Q: The site on this low molecular weight phosphatase family protein from Bacillota mixes exposed hydrophobic side chains with charged residues and loops rich in polar backbone groups. How does a minibinder cover the greasy parts while giving the polar ones suitable partners?

The target sequence is: MKILFVCTGNTCRSPMALGLFRLLVQQKDTAGRFILDSAGLSAAEGLPASKNAILVCQELGIDISSHQARRISGSELDLWDTFFTMSRTHAYILEQAGAPSQKIYVPSYIEDPFGQDLDAYRRCRDKLAEQLELFYQQTAAPFLRLES

The starting binder, 93 residues long, is: GLVERLFNTAKGFLKEIVEMHRKGLLRAKAKGDMEGVRETYRTHKERLKLFFKWFFEHAFAAHGLSKELMEENWQRFLKILEKLYEDLRKELQ

Co-folded model of the target and the binder:
Amino acid sequence: MKILFVCTGNTCRSPMALGLFRLLVQQKDTAGRFILDSAGLSAAEGLPASKNAILVCQELGIDISSHQARRISGSELDLWDTFFTMSRTHAYILEQAGAPSQKIYVPSYIEDPFGQDLDAYRRCRDKLAEQLELFYQQTAAPFLRLES
Amino acid sequence: GLVERLFNTAKGFLKEIVEMHRKGLLRAKAKGDMEGVRETYRTHKERLKLFFKWFFEHAFAAHGLSKELMEENWQRFLKILEKLYEDLRKELQ
Repeated sequence: MKILFVCTGNTCRSPMALGLFRLLVQQKDTAGRFILDSAGLSAAEGLPASKNAILVCQELGIDISSHQARRISGSELDLWDTFFTMSRTHAYILEQAGAPSQKIYVPSYIEDPFGQDLDAYRRCRDKLAEQLELFYQQTAAPFLRLES
Repeated sequence: GLVERLFNTAKGFLKEIVEMHRKGLLRAKAKGDMEGVRETYRTHKERLKLFFKWFFEHAFAAHGLSKELMEENWQRFLKILEKLYEDLRKELQ
């Protein structure tokens, strides 16, 4: 299953989501069934994840310190099985750009922690972890069963 | 029609996002971090310009709309975005 985690800058929510989901699939012993990446709609290429994103992931033993931000391209919209978006705004933009609506996952609201303190990043991390577990059960696990 | 729907939907999202930025910046101002406020303000504005530029470029292309029509609507939208951030800048003073 090929999943792209999409946010705005690819320095906060989407690299955190990628790191959290990598840990989740390792814990479920399904990591070999996934191809995972993250990207941003307006990313500046090569920027690291934000310091606070690195720190709150590190608290859970997740290392995203080598992350490099990248911009999503219109040409890759056909390559992914699912786009995990960070908001209905991101989902709408991808859909209007040509991503099939059935491939777009929209979690419950996750506030953008950008420009906020460490506690805001912790709340974002914890909400993402919760939503990724739901996504796994609702979308990823069924997808893996059909693949077999 | 379609152009009006794309534009008005994007404008609605723009207003929602700017309101969230406003609340975050006013909280930071209340803590006395004015240098952080100014840097975050500038970063929010620039990221949002790139975000909606990407939208106009790709959504218009995906619907078979001309580059001229896209650019016209982007410039109209950019004026609205700049006005919202200018009003926010004045409030942060």

A: It lays two helices across the site, and single changes can show what each contributes. Every structure and effect described here is a prediction, with no binding measurements behind it. Each design is compared with the template, meaning the best design so far.

Q: What does R47I, in helix 2, do?

A: It ranks worse. Binder Arg47 hydrogen bonds to target Thr11, makes a backbone hydrogen bond with Ser42 and rests against Phe114. Isoleucine lacks arginine's reach and polar tip, a plausible cause, though the design has no reliable pose to inspect. Arginine stays.

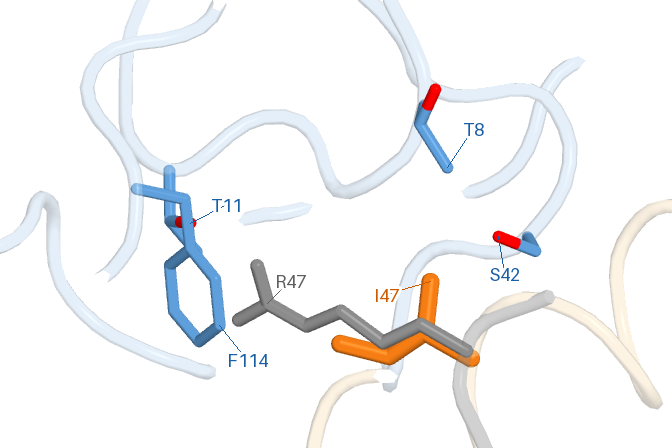
R47I is overlaid on the template's pose, with the old side chain gray, the new one orange, and target Thr8, Thr11, Ser42 and Phe114 blue. Dashes in these pictures mark polar contacts in a single prediction; only those that persist from model to model count as bonds in the text.

Q: And M20E, in helix 1?

A: That is a predicted gain, and it becomes the template. Binder Met20 simply leans on target Tyr109, whereas Glu20 hydrogen bonds to that tyrosine and to the backbone of target Asp112. These bonds seem to outweigh the cost of approaching the aspartate's negative charge.

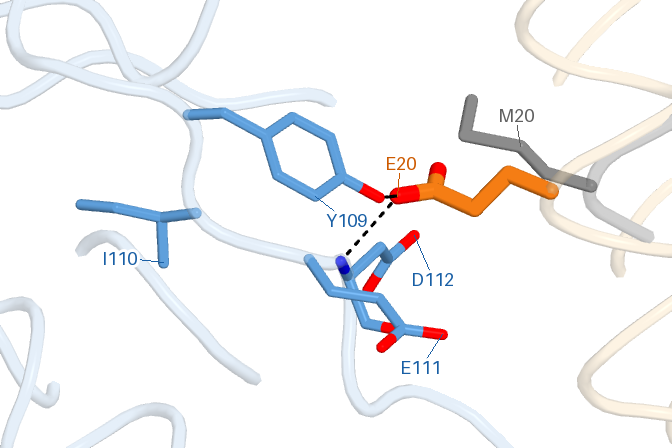
M20E is shown with target Tyr109, Ile110, Glu111 and Asp112.

Q: How does F13L, also in helix 1, fare?

A: The ranking is about level. Binder Phe13 touches target Arg88, Thr89 and Tyr92. Leucine keeps the latter two, apparently enough hydrophobic cover in this setting. The template retains phenylalanine.

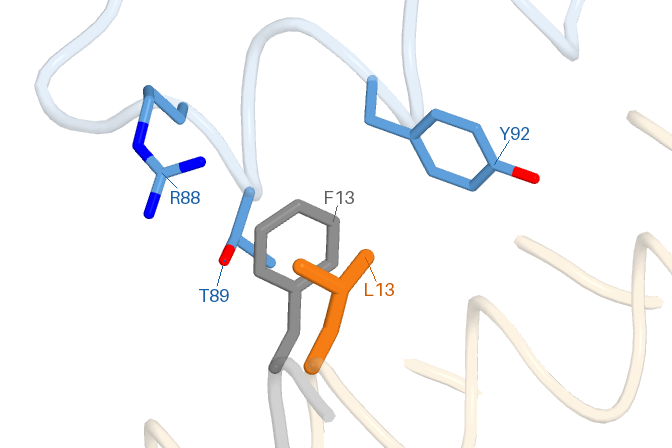
F13L appears beside target Arg88, Thr89 and Tyr92.

Q: What about L50G, in helix 2?

A: It brings a large predicted gain. Binder Leu50 lies against target Ser42, while Gly50 makes a backbone hydrogen bond with target Arg71. Further backbone hydrogen bonds appear between binder Phe51 and target Ser42, and between binder Gly24 and target Gln116. Binder Arg47 trades its contact with target Phe114 for one with Gly9.

Glycine usually costs a helix some stability, but removing this side chain may let the binder settle closer to the target's loops. The template now carries M20E and L50G.

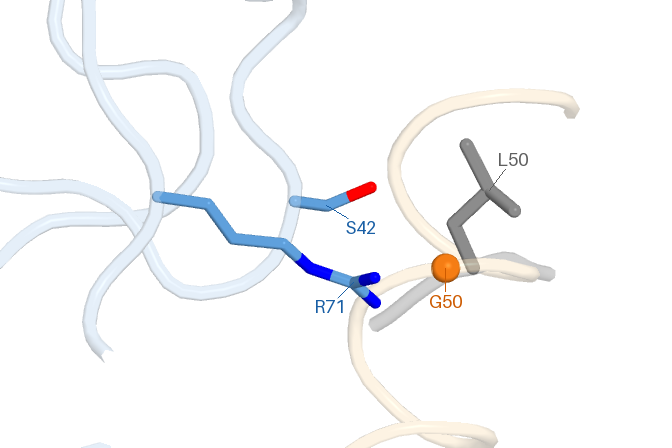
L50G is shown with target Ser42 and Arg71.

Q: What does F13L do on this template?

A: Here it ranks worse, so Phe13 stays. Leucine again loses target Arg88 while keeping Thr89 and Tyr92. The contacts do not explain why the same change now carries a cost.

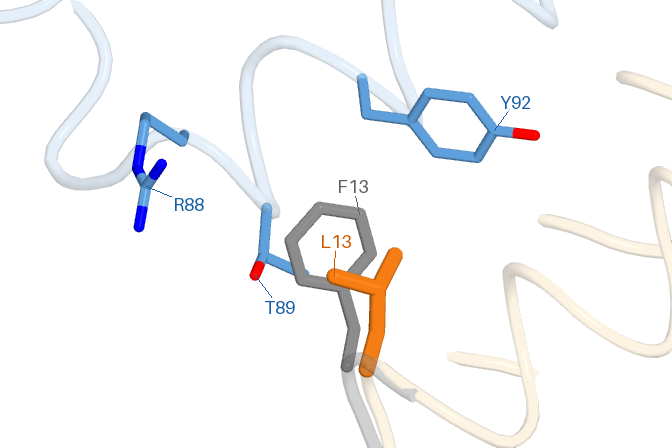
F13L is drawn against target Arg88, Thr89 and Tyr92.

Q: How about T9Y, in helix 1?

A: The predicted loss is large, and threonine is kept. Binder Thr9 sits against target Tyr92, but with tyrosine the binder cannot be placed with confidence. Perhaps there is too little room for a second aromatic ring.

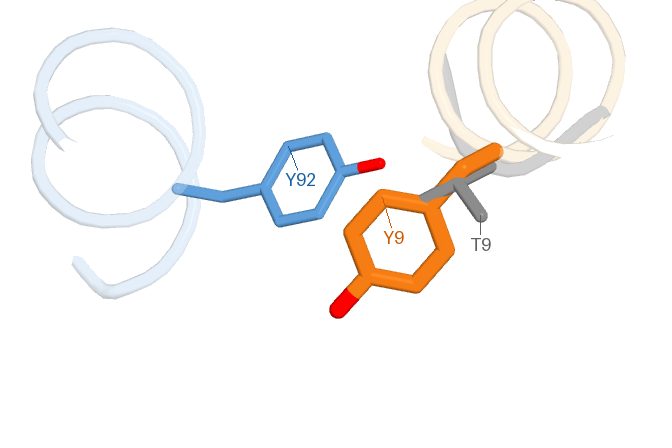
T9Y is overlaid on the template's pose beside target Tyr92.

Q: What happens with F51N, in helix 2?

A: The ranking hardly moves. Binder Phe51 contacts target Thr8, Leu41, Thr89, His90 and Ile93, besides its backbone bond with Ser42. Asparagine keeps only Thr8 and Leu41, and binder Trp54 loses touch with target Arg71. New packing of binder Phe52 on target Thr89, and of binder Glu20 on target Tyr109, may compensate. The template is unchanged.

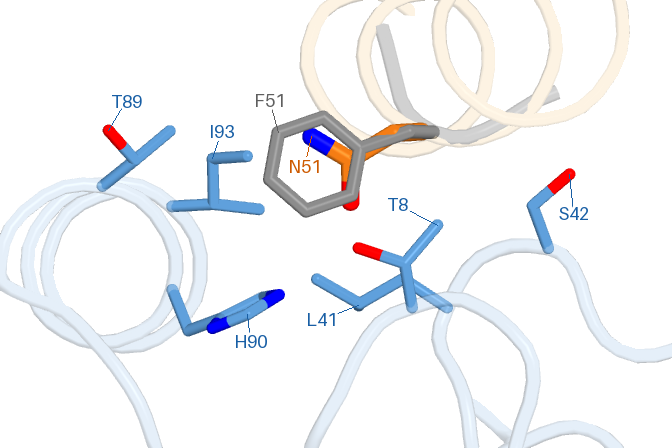
F51N is shown among target Thr8, Leu41, Ser42, Thr89, His90 and Ile93.

Q: And R47T?

A: This design ranks worse and is set aside. Binder Thr47 preserves the backbone bond with target Ser42 and touches Thr8, but loses arginine's contact with Gly9 and hydrogen bond to Thr11. Together with isoleucine's result, this suggests the loop suits a long hydrogen bond donor better than a short, branched residue.

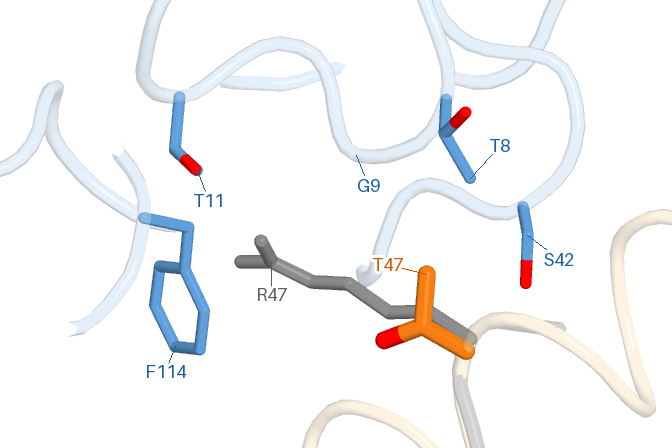
R47T appears with target Thr8, Gly9, Thr11, Ser42 and Phe114.

Q: What does W54Y, in helix 2, give?

A: A large predicted loss. Binder Trp54 spreads across target Leu41, Arg71, Ile72, Ile93, Leu94 and Ala97, and hydrogen bonds to the backbone of Ile72. Tyrosine reaches only Leu41, Ile72 and Ile93, without that bond. Tryptophan, which stays, probably fits because it combines a broad hydrophobic face with a well placed NH group.

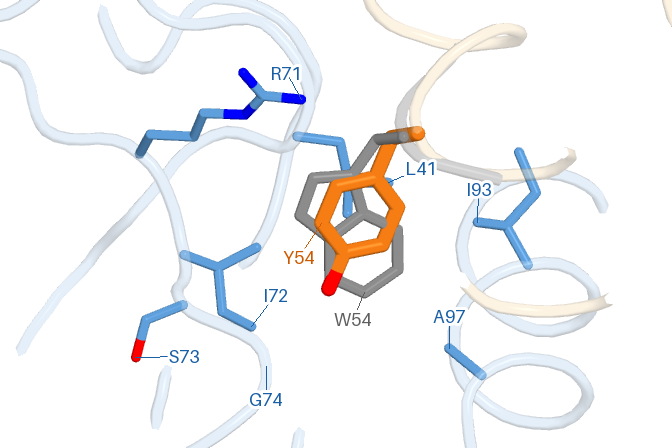
W54Y is shown with target residues including Leu41, Arg71, Ile72, Ile93 and Ala97.

Q: Further along helix 2, how does A62L do?

A: It ranks far worse, so alanine remains. Binder Ala62 touches only target Ala97, and leucine adds Gln96 and Gly98. Binder Arg47 also regains target Phe114, and binder Glu20 moves clear of the like charge on target Glu111. However, the hydrogen bonds from binder Trp54 to target Ile72 and from binder Gly24 to target Gln116 disappear. Extra bulk may shift the whole binder, so that added local contact costs bonds elsewhere.

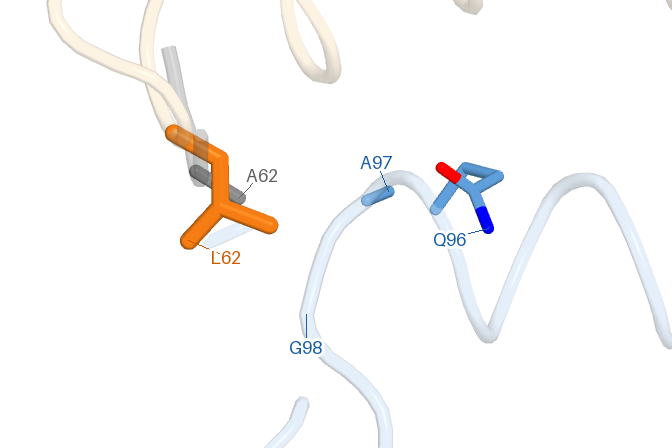
A62L is drawn beside target Gln96, Ala97 and Gly98.

Q: What about W54K?

A: That design ranks far below the template, which keeps Trp54. No dependable pose emerges. A flexible, charged lysine presumably cannot replace the broad ring covering target Leu41, Ile72 and Ile93.

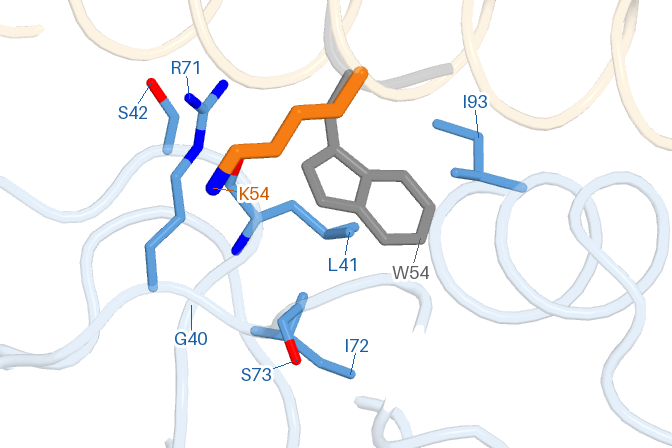
W54K is overlaid on the template's pose near target Leu41, Arg71, Ile72 and Ile93.

Q: And L6V, early in helix 1?

A: It produces a large predicted loss and is dropped. Binder Leu6 rests on target Gln96, whereas valine only grazes Gln96 and Tyr92. Binder Gly24 loses its bond with target Gln116, and binder Arg47 returns to target Phe114, as with A62L. Leucine's extra length may help keep the binder seated.

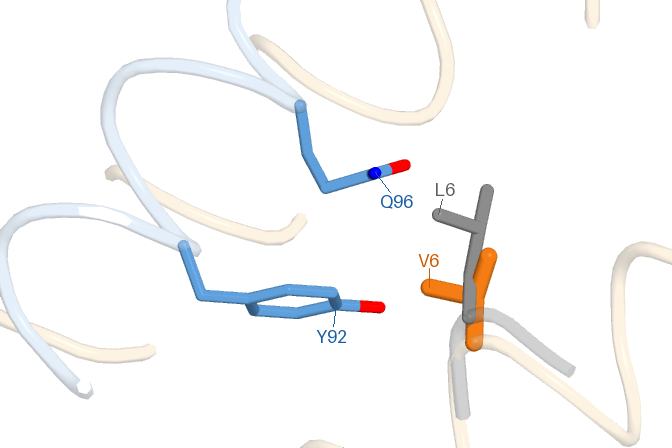
L6V is shown with target Tyr92 and Gln96.

Q: How does F51D compare?

A: It ranks about the same and is not carried forward. Binder Asp51 gives up target Thr89, His90 and Ile93, but still touches Thr8 and Leu41 and hydrogen bonds to Thr8 and Ser42. Binder Glu20 gains packing on target Tyr109, and binder Arg47 swaps target Gly9 for Thr8 and Phe114. Hydrogen bonds from binder Arg27 to target Gln116 and from binder Gly50 to target Arg71 are lost. The exchanges seem to cancel.

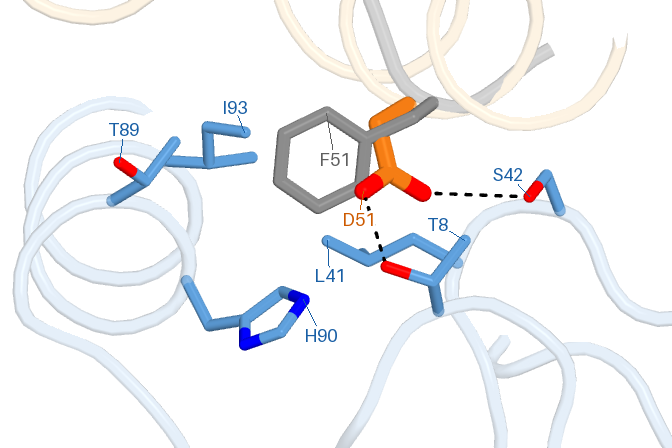
F51D appears among target Thr8, Leu41, Ser42, Thr89, His90 and Ile93.

Q: And F51M?

A: It ranks better, and Met51 joins the template. Methionine contacts target Thr8, Leu41 and Ile93, without phenylalanine's contacts to Thr89 and His90 or the backbone bond with Ser42. Contacts alone do not explain the gain. A flexible hydrophobic chain may fit more easily than a rigid ring while still reaching Ile93, which asparagine and aspartate miss.

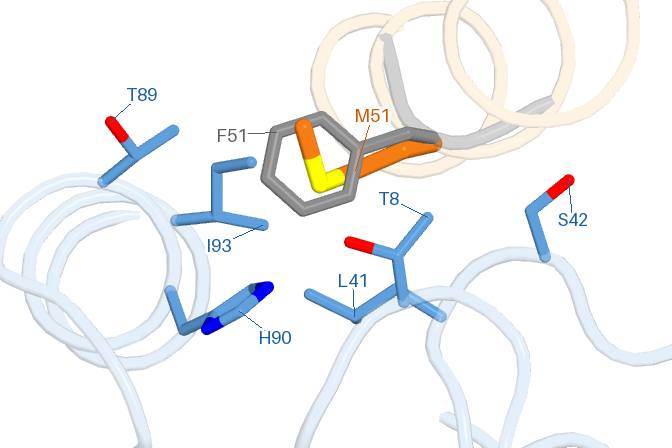
F51M is drawn with target Thr8, Leu41, Ser42, Thr89, His90 and Ile93.

Q: With Met51 in the binder, what does F13L do?

A: There is no clear predicted gain or loss, and Phe13 remains. Once more leucine holds target Thr89 and Tyr92 but misses Arg88. Across these templates it sometimes matches phenylalanine and never beats it.

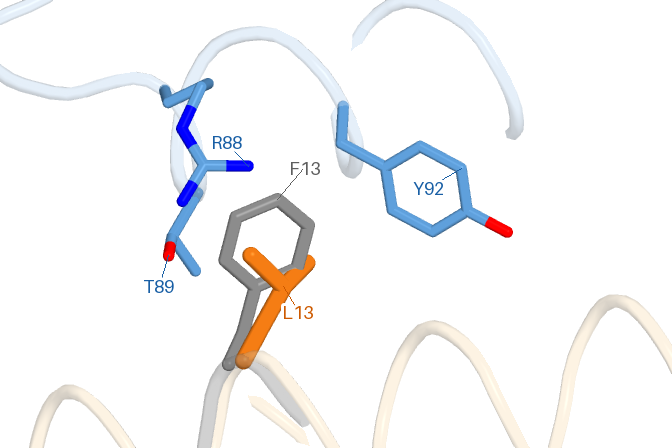
F13L is shown next to target Arg88, Thr89 and Tyr92.

Q: What about T40V, in helix 2?

A: It is roughly a tie, so threonine stays. Both side chains lie against target Phe114 and Gly115. Their shapes are similar, which suggests that threonine's hydroxyl adds little here.

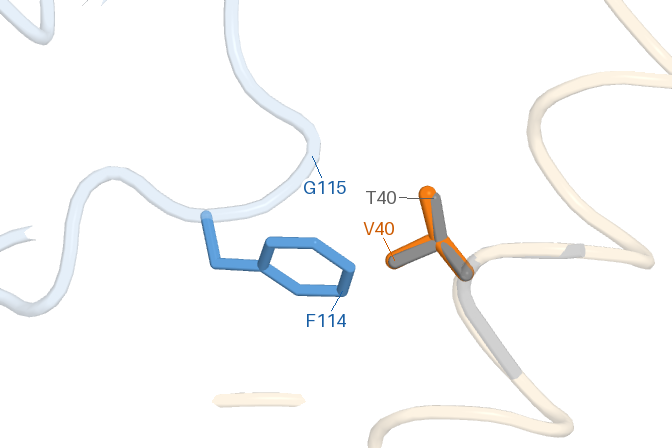
T40V appears beside target Phe114 and Gly115.

Q: And H44A, one helical turn along?

A: The ranking is essentially unchanged, and the template keeps histidine. Binder His44 packs against target Phe114, which alanine scarcely reaches. Binder Thr40 and Thr43 also cover that ring in the template, perhaps making histidine dispensable.

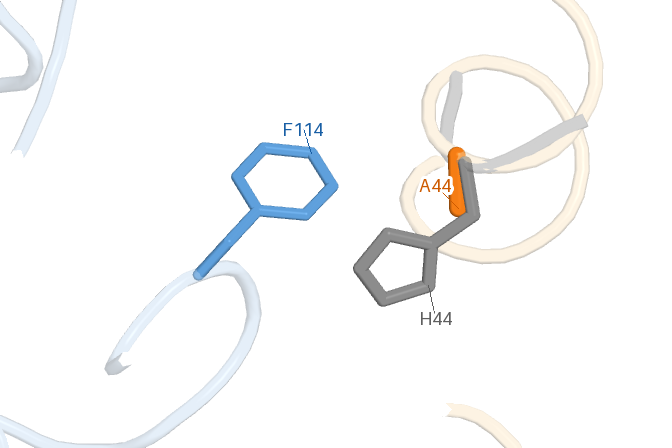
H44A is shown with target Phe114.

Q: Which design is best overall?

A: The one combining M20E, L50G and F51M. It ranks far better than the start, and its interface is predicted with confidence.

Its sequence is: GLVERLFNTAKGFLKEIVEEHRKGLLRAKAKGDMEGVRETYRTHKERLKGMFKWFFEHAFAAHGLSKELMEENWQRFLKILEKLYEDLRKELQ

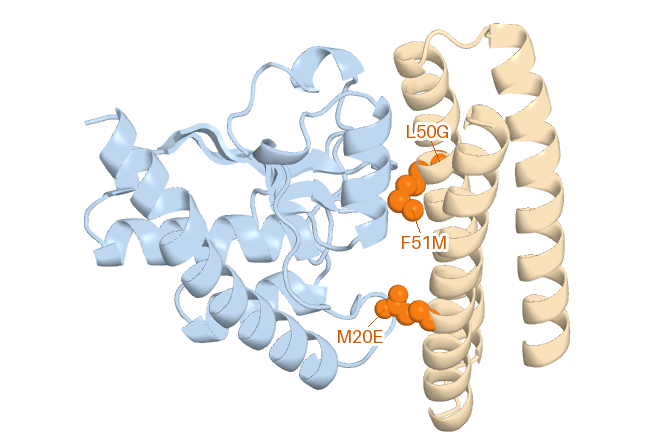
The whole complex shows the target in pale blue and the binder in pale orange, with orange spheres marking M20E, L50G and F51M.

Q: So what does this target want from a binder?

A: On helix 2, the predictions favor tryptophan at 54, covering the target's hydrophobic patch and bonding to its Ile72 backbone. They favor flexible methionine at 51, although asparagine and aspartate do about as well there as phenylalanine. Glycine is preferred to leucine at 50, and arginine at 47 supplies a long donor toward target Thr11.

On helix 1, they favor leucine at 6, compact threonine at 9, phenylalanine at 13 and a hydrogen bonding glutamate at 20. Binder Glu16, Arg27 and Lys31 form modelled salt bridges with target Arg88, Glu111 and Asp117 respectively, though no change tests their value. Binder positions 40 and 44 look more forgiving.

The predictions argue against adding bulk at binder positions 9 and 62, shortening the side chains at 6 and 47, and replacing Trp54, even with an aromatic residue such as tyrosine.